Mutations in a minibinder against a bacterial DUF4440 domain-containing protein

The target was a bacterial DUF4440 domain-containing protein, or possibly one domain of it: MTSSATPSALAETAELADPRAEQIRDRERARLQALVEGDIAAASALHADDFQLVTPIGALLTKAQYLGAVSAGEIDYLAWEPGPIEVRLAGPAATIRYRAELEVVFGGHHVARTAYWHTDSYELNEGGWQAVWSQATEIR

The starting design was a minibinder of 86 residues: MEEFRAMYRRILEIIENQRILVALGRAGPDELAILRHHEEVAEELAAVIENAGATGEAAEARRAETLRRARGGVLIYAFNVPKPNQ

The predicted pose of the binder on its target:
């Protein structure tokens, strides 16, 4: 009895060797760096127009609300350090997942360095790959 | 001025939810500090709304700071405070 070989490398090979998977990893790292630096122009290019963030406690923010808050200093990311980023590609869509530690201040309220699982949706748009949904769950 | 009234209603809703958490015994020192912050912001919003006719640089600065504090408070709540109905 022999196991059949997998003729398609779509899911796993695309996640490891496909240049688009590595592009998405680079985009996510750039997205986090732009948010930490408060570079709103760079951040805006990396978020889809209809981007939404689901906070760890289940609130929803639009792109304008989220980036506006970062721009105004109402959200101040002090550090955001991703580990290895897993990517699953399906045509013009991708899902990524990774662990990250982040430290943030919300309008003067400091949240100490905490680890989260992040799951983000990406879509390929005219400006390249952009984040569409972002969601995190605290690792306790 | 509608923005300030809408924010006031939102802050009052947040306070109500946080007071429920306190009553249920689900509020530690951080949650109590957040509640106090929102209570202060509500008083500031009420004052701004009551003095909607005020003009000048100081009045505009007070309005801007109150709105910034209120927006910051909404974000503190949205990221850090569980809903009482959970």
């Amino acid at each position: 009895m022999t196991s059949s070989a997998t003729p398609s490398a779509l899911a796993e090979t695309a996640e490891l060797a496909d240049p688009r998977a590595e592009q998405i990893r680079d985009r996510e790292r750039a997205r986090l760096q732009a948010l930490v630096e408060g570079d709103i122009a760079a951040a805006s290019a990396l978020h889809a127009d209809d981007f939404q963030l689901v906070t760890p406690i289940g609130a929803l923010l639009t792109k304008a609300q989220y980036l506006g808050a970062v721009s105004a200093g109402e959200i101040d990311y002090l550090a955001w350090e991703p580990g290895p980023i897993e990517v699953r590609l399906a045509g013009p869509a991708a899902t990524i997942r990774y662990r990250a530690e982040l430290e943030v201040v919300f309008g003067g309220h400091h949240v100490a360095r905490t680890a989260y699982w992040h799951t983000d949706s990406y879509e390929l748009n005219e400006g390249g790959w952009q984040a569409v949904w972002s969601q995190a769950t605290e690792i306790r | 001025m509608e923005e300030f009234r809408a924010m006031y209603r939102r802050i009052l809703e947040i306070i109500e939810n946080q007071r429920i958490l306190v009553a249920l015994g689900r509020a530690g020192p951080d949650e109590l500090a957040i509640l106090r912050h929102h209570e202060e912001v509500a008083e500031e919003l009420a004052a701004v709304i009551e003095n909607a006719g005020a003009t000048g640089e100081a009045a505009e600065a007070r309005r801007a700071e109150t709105l910034r504090r209120a927006r910051g408070g909404v974000l503190i709540y949205a990221f850090n405070v569980p809903k009482p109905n959970q």

The site on the target included the hydrophobic strand residues Leu53, Leu61, Ile75 and Phe106, along with the polar Thr55 and His109 and the charged Glu74, Glu138 and Arg140. The binder met this surface mainly with its third helix. All the structures and outcomes here were predicted by computer, and none was measured. Each variant was made from the best design so far, which we will call the template, and compared with it.

The first variant changed the binder's phenylalanine 79 to methionine. From the third helix, the ring had rested against the target's Leu53, Thr55, Leu61, Ile75 and Phe106. Predicted binding was reduced. The binder could no longer be placed reliably, but a flexible chain was probably an incomplete substitute for a broad, flat ring.

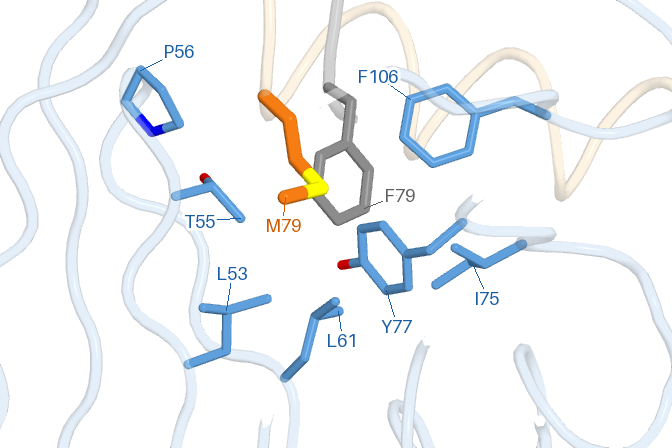
Phenylalanine 79 to methionine, with the old side chain in gray, the new one in orange, and target residues including Leu53, Leu61 and Phe106 in blue. These views use one predicted model apiece and draw its polar contacts as dashes; a bond that most other predictions lack is treated as absent in the text.

Next door came alanine 78 to glutamate, at a residue whose backbone had hydrogen-bonded to the target's Thr55. This variant underperformed by a wide margin in silico. Its position on the target was uncertain, so we can only suspect that a negative charge was costly so near a hydrophobic surface.

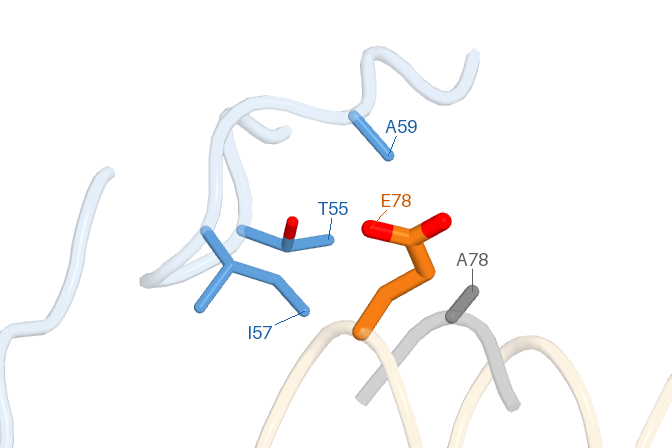
Alanine 78 to glutamate, beside the target's Thr55, Ile57 and Ala59.

One turn back along the helix, the mutation was leucine 75 to arginine. The leucine had touched the target's Leu61, Ala69, Glu74 and Ile75. The change was predicted to weaken binding greatly, and no dependable arrangement of the complex emerged. Burying a charge among mostly nonpolar neighbors likely cost more than nearby Glu74 could repay.

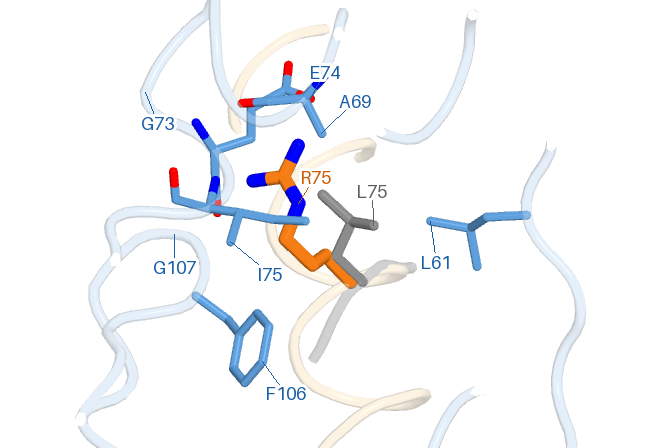
Leucine 75 to arginine, overlaid on the template's pose near the target's Leu61, Ala69, Glu74 and Ile75.

Glycine 72 to threonine added a side chain where the third helix had only grazed the target's Gly107. Predicted binding was essentially unchanged. The threonine settled against Gly107, but that contact apparently added little.

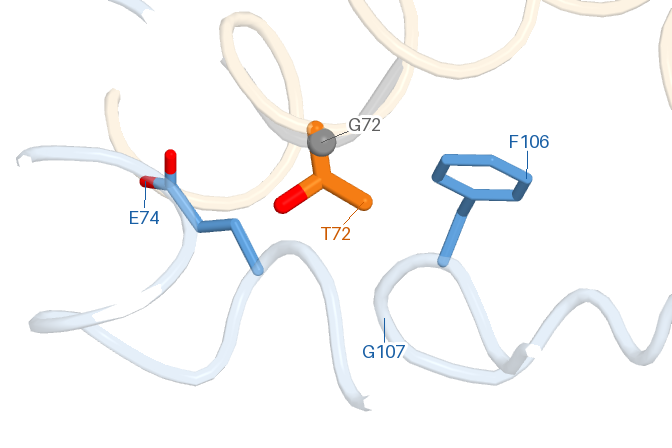
Glycine 72 to threonine, with the target's Glu74, Phe106 and Gly107.

Phenylalanine 79 to aspartate replaced the ring lying among the target's Leu53, Leu61, Ile75 and Phe106. It was predicted to impair binding severely, and left the binder's placement unresolved. A short, charged side chain would presumably cover little of this patch and give up water for no return.

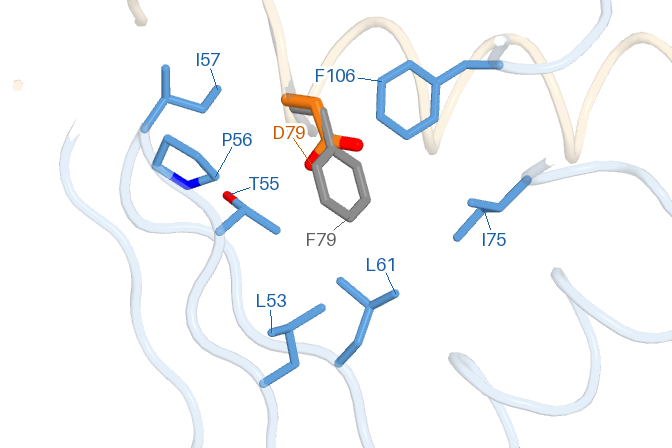
Phenylalanine 79 to aspartate, overlaid on the template's pose among the target's Leu53, Leu61, Ile75 and Phe106.

At the same patch, the next mutation was phenylalanine 79 to leucine. Predicted binding was sharply reduced, again without a trustworthy structure. Taken with methionine, this suggested that being hydrophobic was not enough, and that the ring's size and shape mattered.

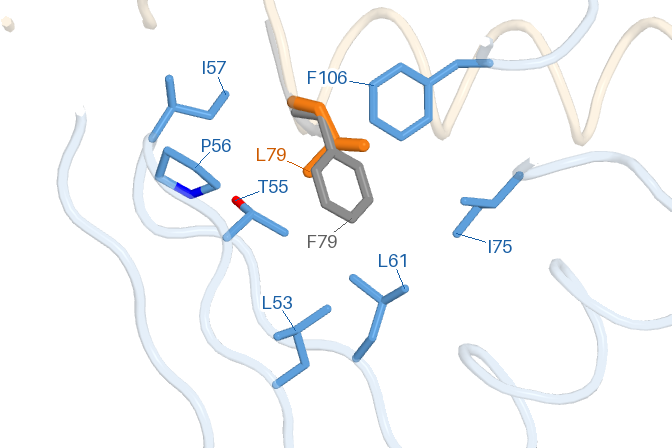
Phenylalanine 79 to leucine, overlaid on the template's pose near the target's Leu53, Thr55 and Phe106.

Alanine 58 to aspartate fell early in the third helix, at a residue with no consistent target contact. The variant matched the template in silico. The aspartate found no partner either, probably because it lay too far from the interface.

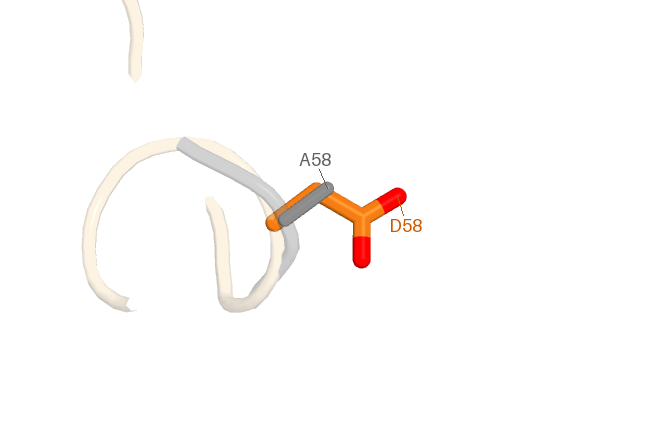
Alanine 58 to aspartate, with the old binder overlaid on the new pose and no target residue close enough to draw.

In the second helix, histidine 37 to phenylalanine altered another residue without a lasting contact. This variant far outperformed the template in silico and took its place. The new ring lay against the target's His109, plausibly extending the interface by giving the second helix a nonpolar foothold.

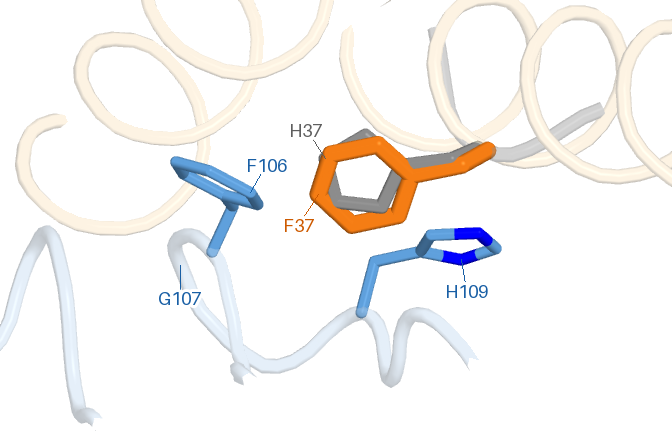
Histidine 37 to phenylalanine, with the old binder overlaid on the new pose beside the target's Phe106, Gly107 and His109.

With Phe37 carried forward, the next mutation was arginine 71 to glutamate. This third-helix arginine had leaned on the target's Glu74 and formed a salt bridge with it. The mutation was predicted to weaken binding markedly. The glutamate still touched Glu74, so an attraction had likely become a repulsion between neighboring negative charges.

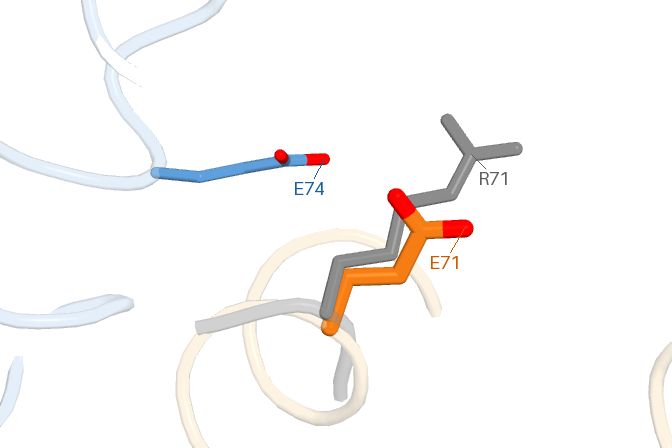
Arginine 71 to glutamate, next to the target's Glu74.

Phenylalanine 37 to glutamine exchanged the ring resting on the target's His109 for an amide. Predicted binding was greatly reduced, even though the glutamine touched His109 and hydrogen-bonded to it. An exposed hydrogen bond must compete with water, and this one was apparently worth less than the aromatic contact.

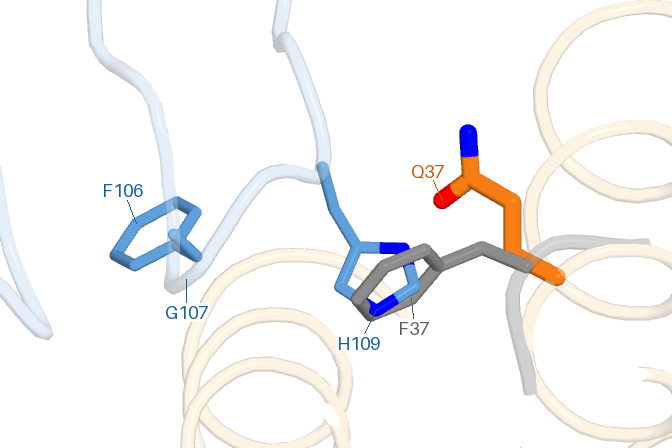
Phenylalanine 37 to glutamine, with the target's Phe106, Gly107 and His109.

Back in the third helix came isoleucine 76 to leucine, where the isoleucine had met the target's Phe106 and His109. This was predicted to strengthen binding substantially, and the variant became the template, now carrying Phe37 and Leu76. The leucine kept the same partners. Elsewhere, the binder's Phe37, Arg68 and Tyr77 gained contacts with the target's Gly107, Gly73 and Ile57, respectively, while its Leu75 lost touch with Glu74. Leucine branches farther from the backbone and suits helices better, which may have let the binder seat more closely.

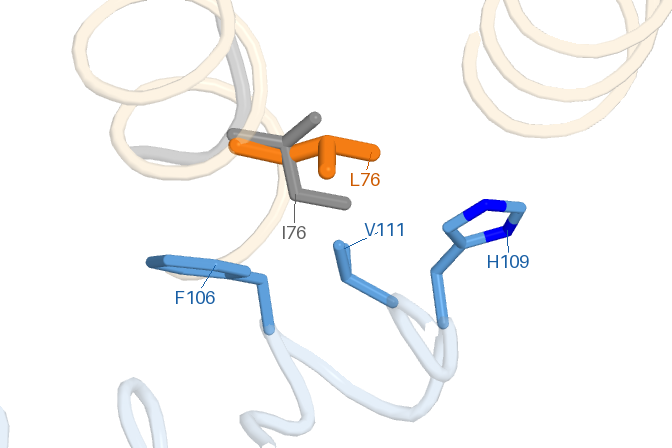
Isoleucine 76 to leucine, against the target's Phe106, His109 and Val111.

Aspartate 30 to arginine reversed a second-helix charge that had no regular partner on the target. Predicted binding stayed about level. The arginine formed a salt bridge with the target's Glu138 but also approached its positive Arg140. Meanwhile, the binder's Arg71 lost its salt bridge, and Ala78 lost its packing with the target's Thr55 and its backbone hydrogen bond to Ile57. Gains and losses may have canceled.

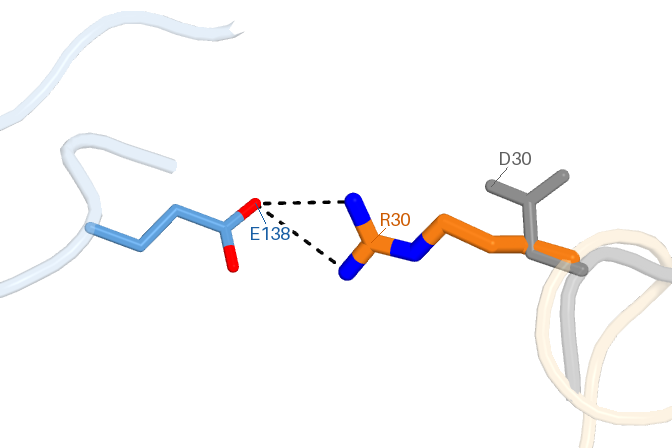
Aspartate 30 to arginine, near the target's Glu138.

Then came alanine 78 to glutamine. In this template, the alanine nestled against the target's Thr55, and its backbone hydrogen-bonded to Thr55 and Ile57. The variant performed on a par with the template in silico. Glutamine kept only the Thr55 hydrogen bond and reached the target's Ala59. The binder's Leu75 regained Glu74, while Phe37 and Arg68 stopped packing against the target's glycines and Arg71 lost its salt bridge. The contrast with glutamate pointed to charge as the earlier problem, although the templates differed.

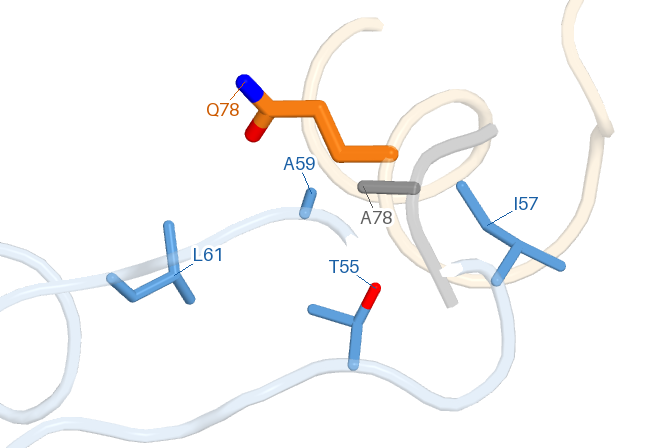
Alanine 78 to glutamine, with the target's Thr55, Ile57, Ala59 and Leu61.

Alanine 78 to leucine put a larger nonpolar group at that same spot by the target's Thr55 and Ile57. It made no appreciable difference to predicted binding. Leucine also kept the backbone bond to Thr55 and exchanged alanine's other contacts for the target's Ala59, seemingly an even trade.

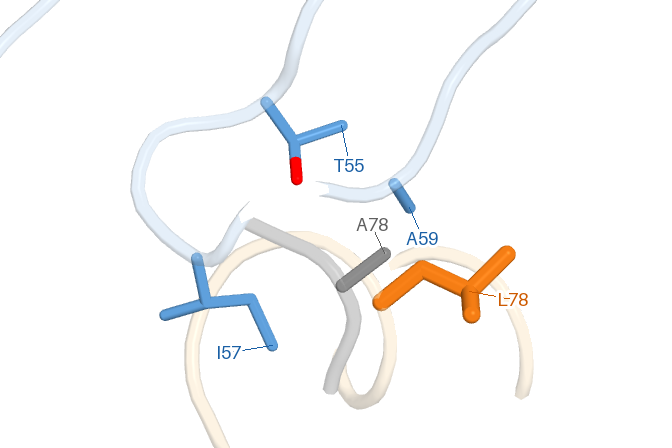
Alanine 78 to leucine, beside the target's Thr55, Ile57 and Ala59.

Leucine 76 to tryptophan enlarged the side chain lying against the target's Phe106 and His109. The variant underperformed in silico. Tryptophan held on to Phe106 but lost His109, while the binder's Arg68 and Leu75 picked up the target's Gly107 and Glu74, respectively. The bulky ring probably fitted this space less well than leucine.

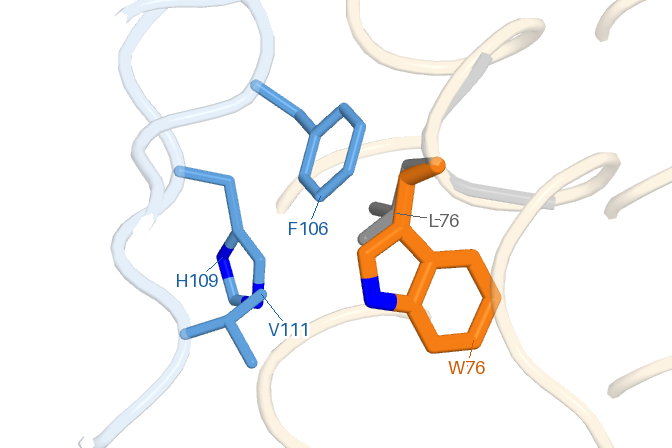
Leucine 76 to tryptophan, with the target's Phe106, His109 and Val111.

Phenylalanine 79 to isoleucine followed, at a ring that now touched the target's Pro56 as well as its original partners. The mutation was predicted to impair binding heavily. Isoleucine reached only Thr55 and Phe106. The binder also lost the Arg71 salt bridge and the packing of Tyr77 and Ala78 against the target's Ile57 and Thr55, suggesting that the ring had helped to position its neighbors.

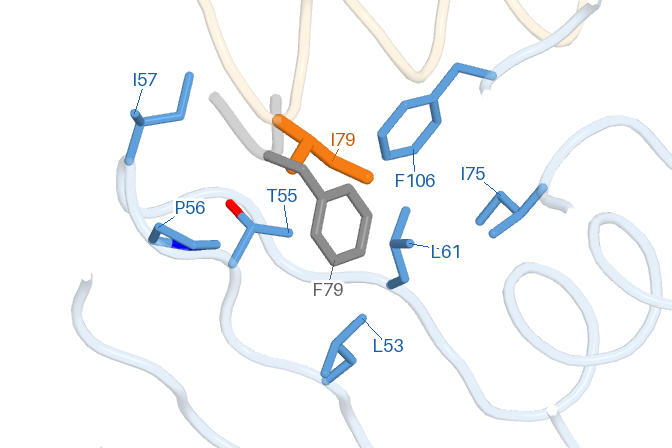
Phenylalanine 79 to isoleucine, among the target's Leu53, Thr55, Pro56, Leu61 and Phe106.

In the second helix, isoleucine 34 to arginine changed a residue that touched the target's His109. Predicted binding was much the same. Arginine preserved the contact, perhaps through the nonpolar stretch of its side chain.

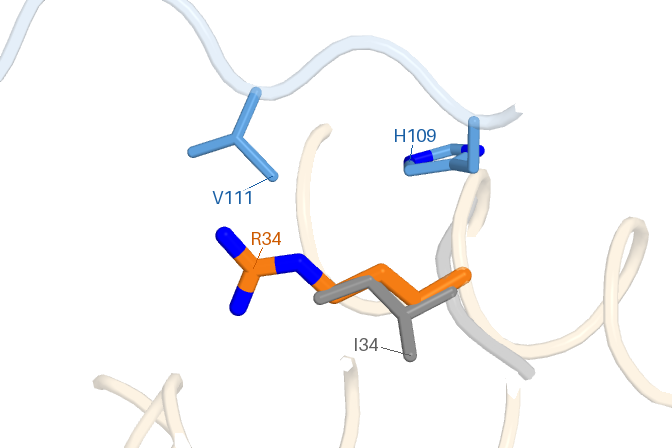
Isoleucine 34 to arginine, near the target's His109 and Val111.

Isoleucine 34 to valine shortened that same neighbor of His109. In silico, the variant neither outperformed nor underperformed the template. Valine still reached the histidine, so this contact seemed to ask little of the side chain.

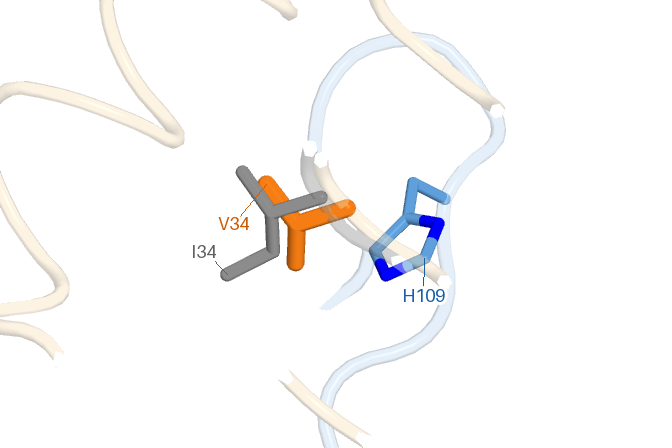
Isoleucine 34 to valine, next to the target's His109.

Alanine 78 to methionine returned to the residue beside the target's Thr55 and Ile57. Predicted binding was effectively unchanged. Methionine stretched to the target's Ala59 and Leu61 and kept the backbone bond to Thr55. Every tolerated residue here shared that bond, which may have mattered more than side-chain packing.

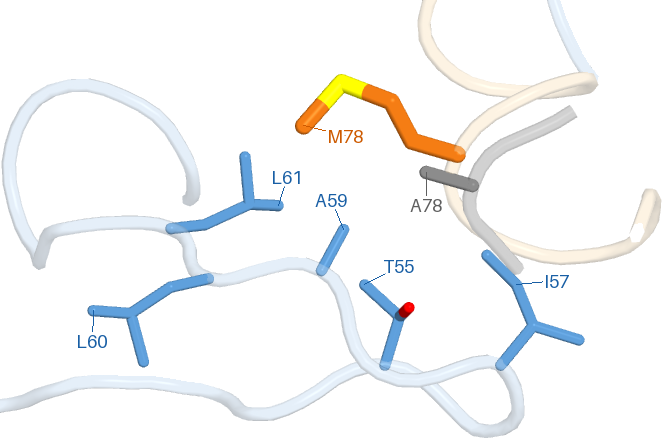
Alanine 78 to methionine, with the target's Thr55, Ala59 and Leu61.

The best design overall carried histidine 37 to phenylalanine and isoleucine 76 to leucine. It far outperformed the starting design in silico, and its interface was predicted with confidence.

Its sequence was: MEEFRAMYRRILEIIENQRILVALGRAGPDELAILRFHEEVAEELAAVIENAGATGEAAEARRAETLRRARGGVLLYAFNVPKPNQ

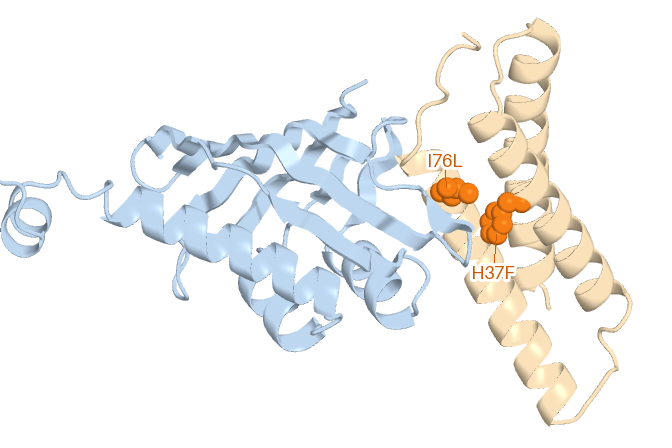
The whole final complex, with the target in pale blue, the binder in pale orange, and the mutated side chains Phe37 and Leu76 as orange spheres.

So what did this target want from a binder? The predictions favored a helix with a closely fitted hydrophobic face: Phe79 on the target's patch around Leu53, Leu61, Ile75 and Phe106, nonpolar Leu75 beside it, and Leu76 against the target's Phe106 and His109. They also favored a nonpolar aromatic ring at binder position 37, against His109, and a positive side chain at 71, opposite Glu74.

Backbone hydrogen bonds from the binder's Ala78 to the target's Thr55 and Ile57 rounded out the modelled interface. The binder's Arg68, Tyr77 and loop residues 81 to 83 made contacts too, but were never mutated, so their importance remained open. Binder positions 30, 34, 58 and 72 accepted the mutations tried, and 78 accepted larger neutral residues, all without predicted gain.

The predictions argued against replacing the ring at 79, even with another of the hydrophobic side chains tried, and against arginine at 75, glutamate at 71 or 78, and histidine or glutamine at 37. At 76, they preferred leucine to both isoleucine and tryptophan, suggesting that shape counted for more than bulk.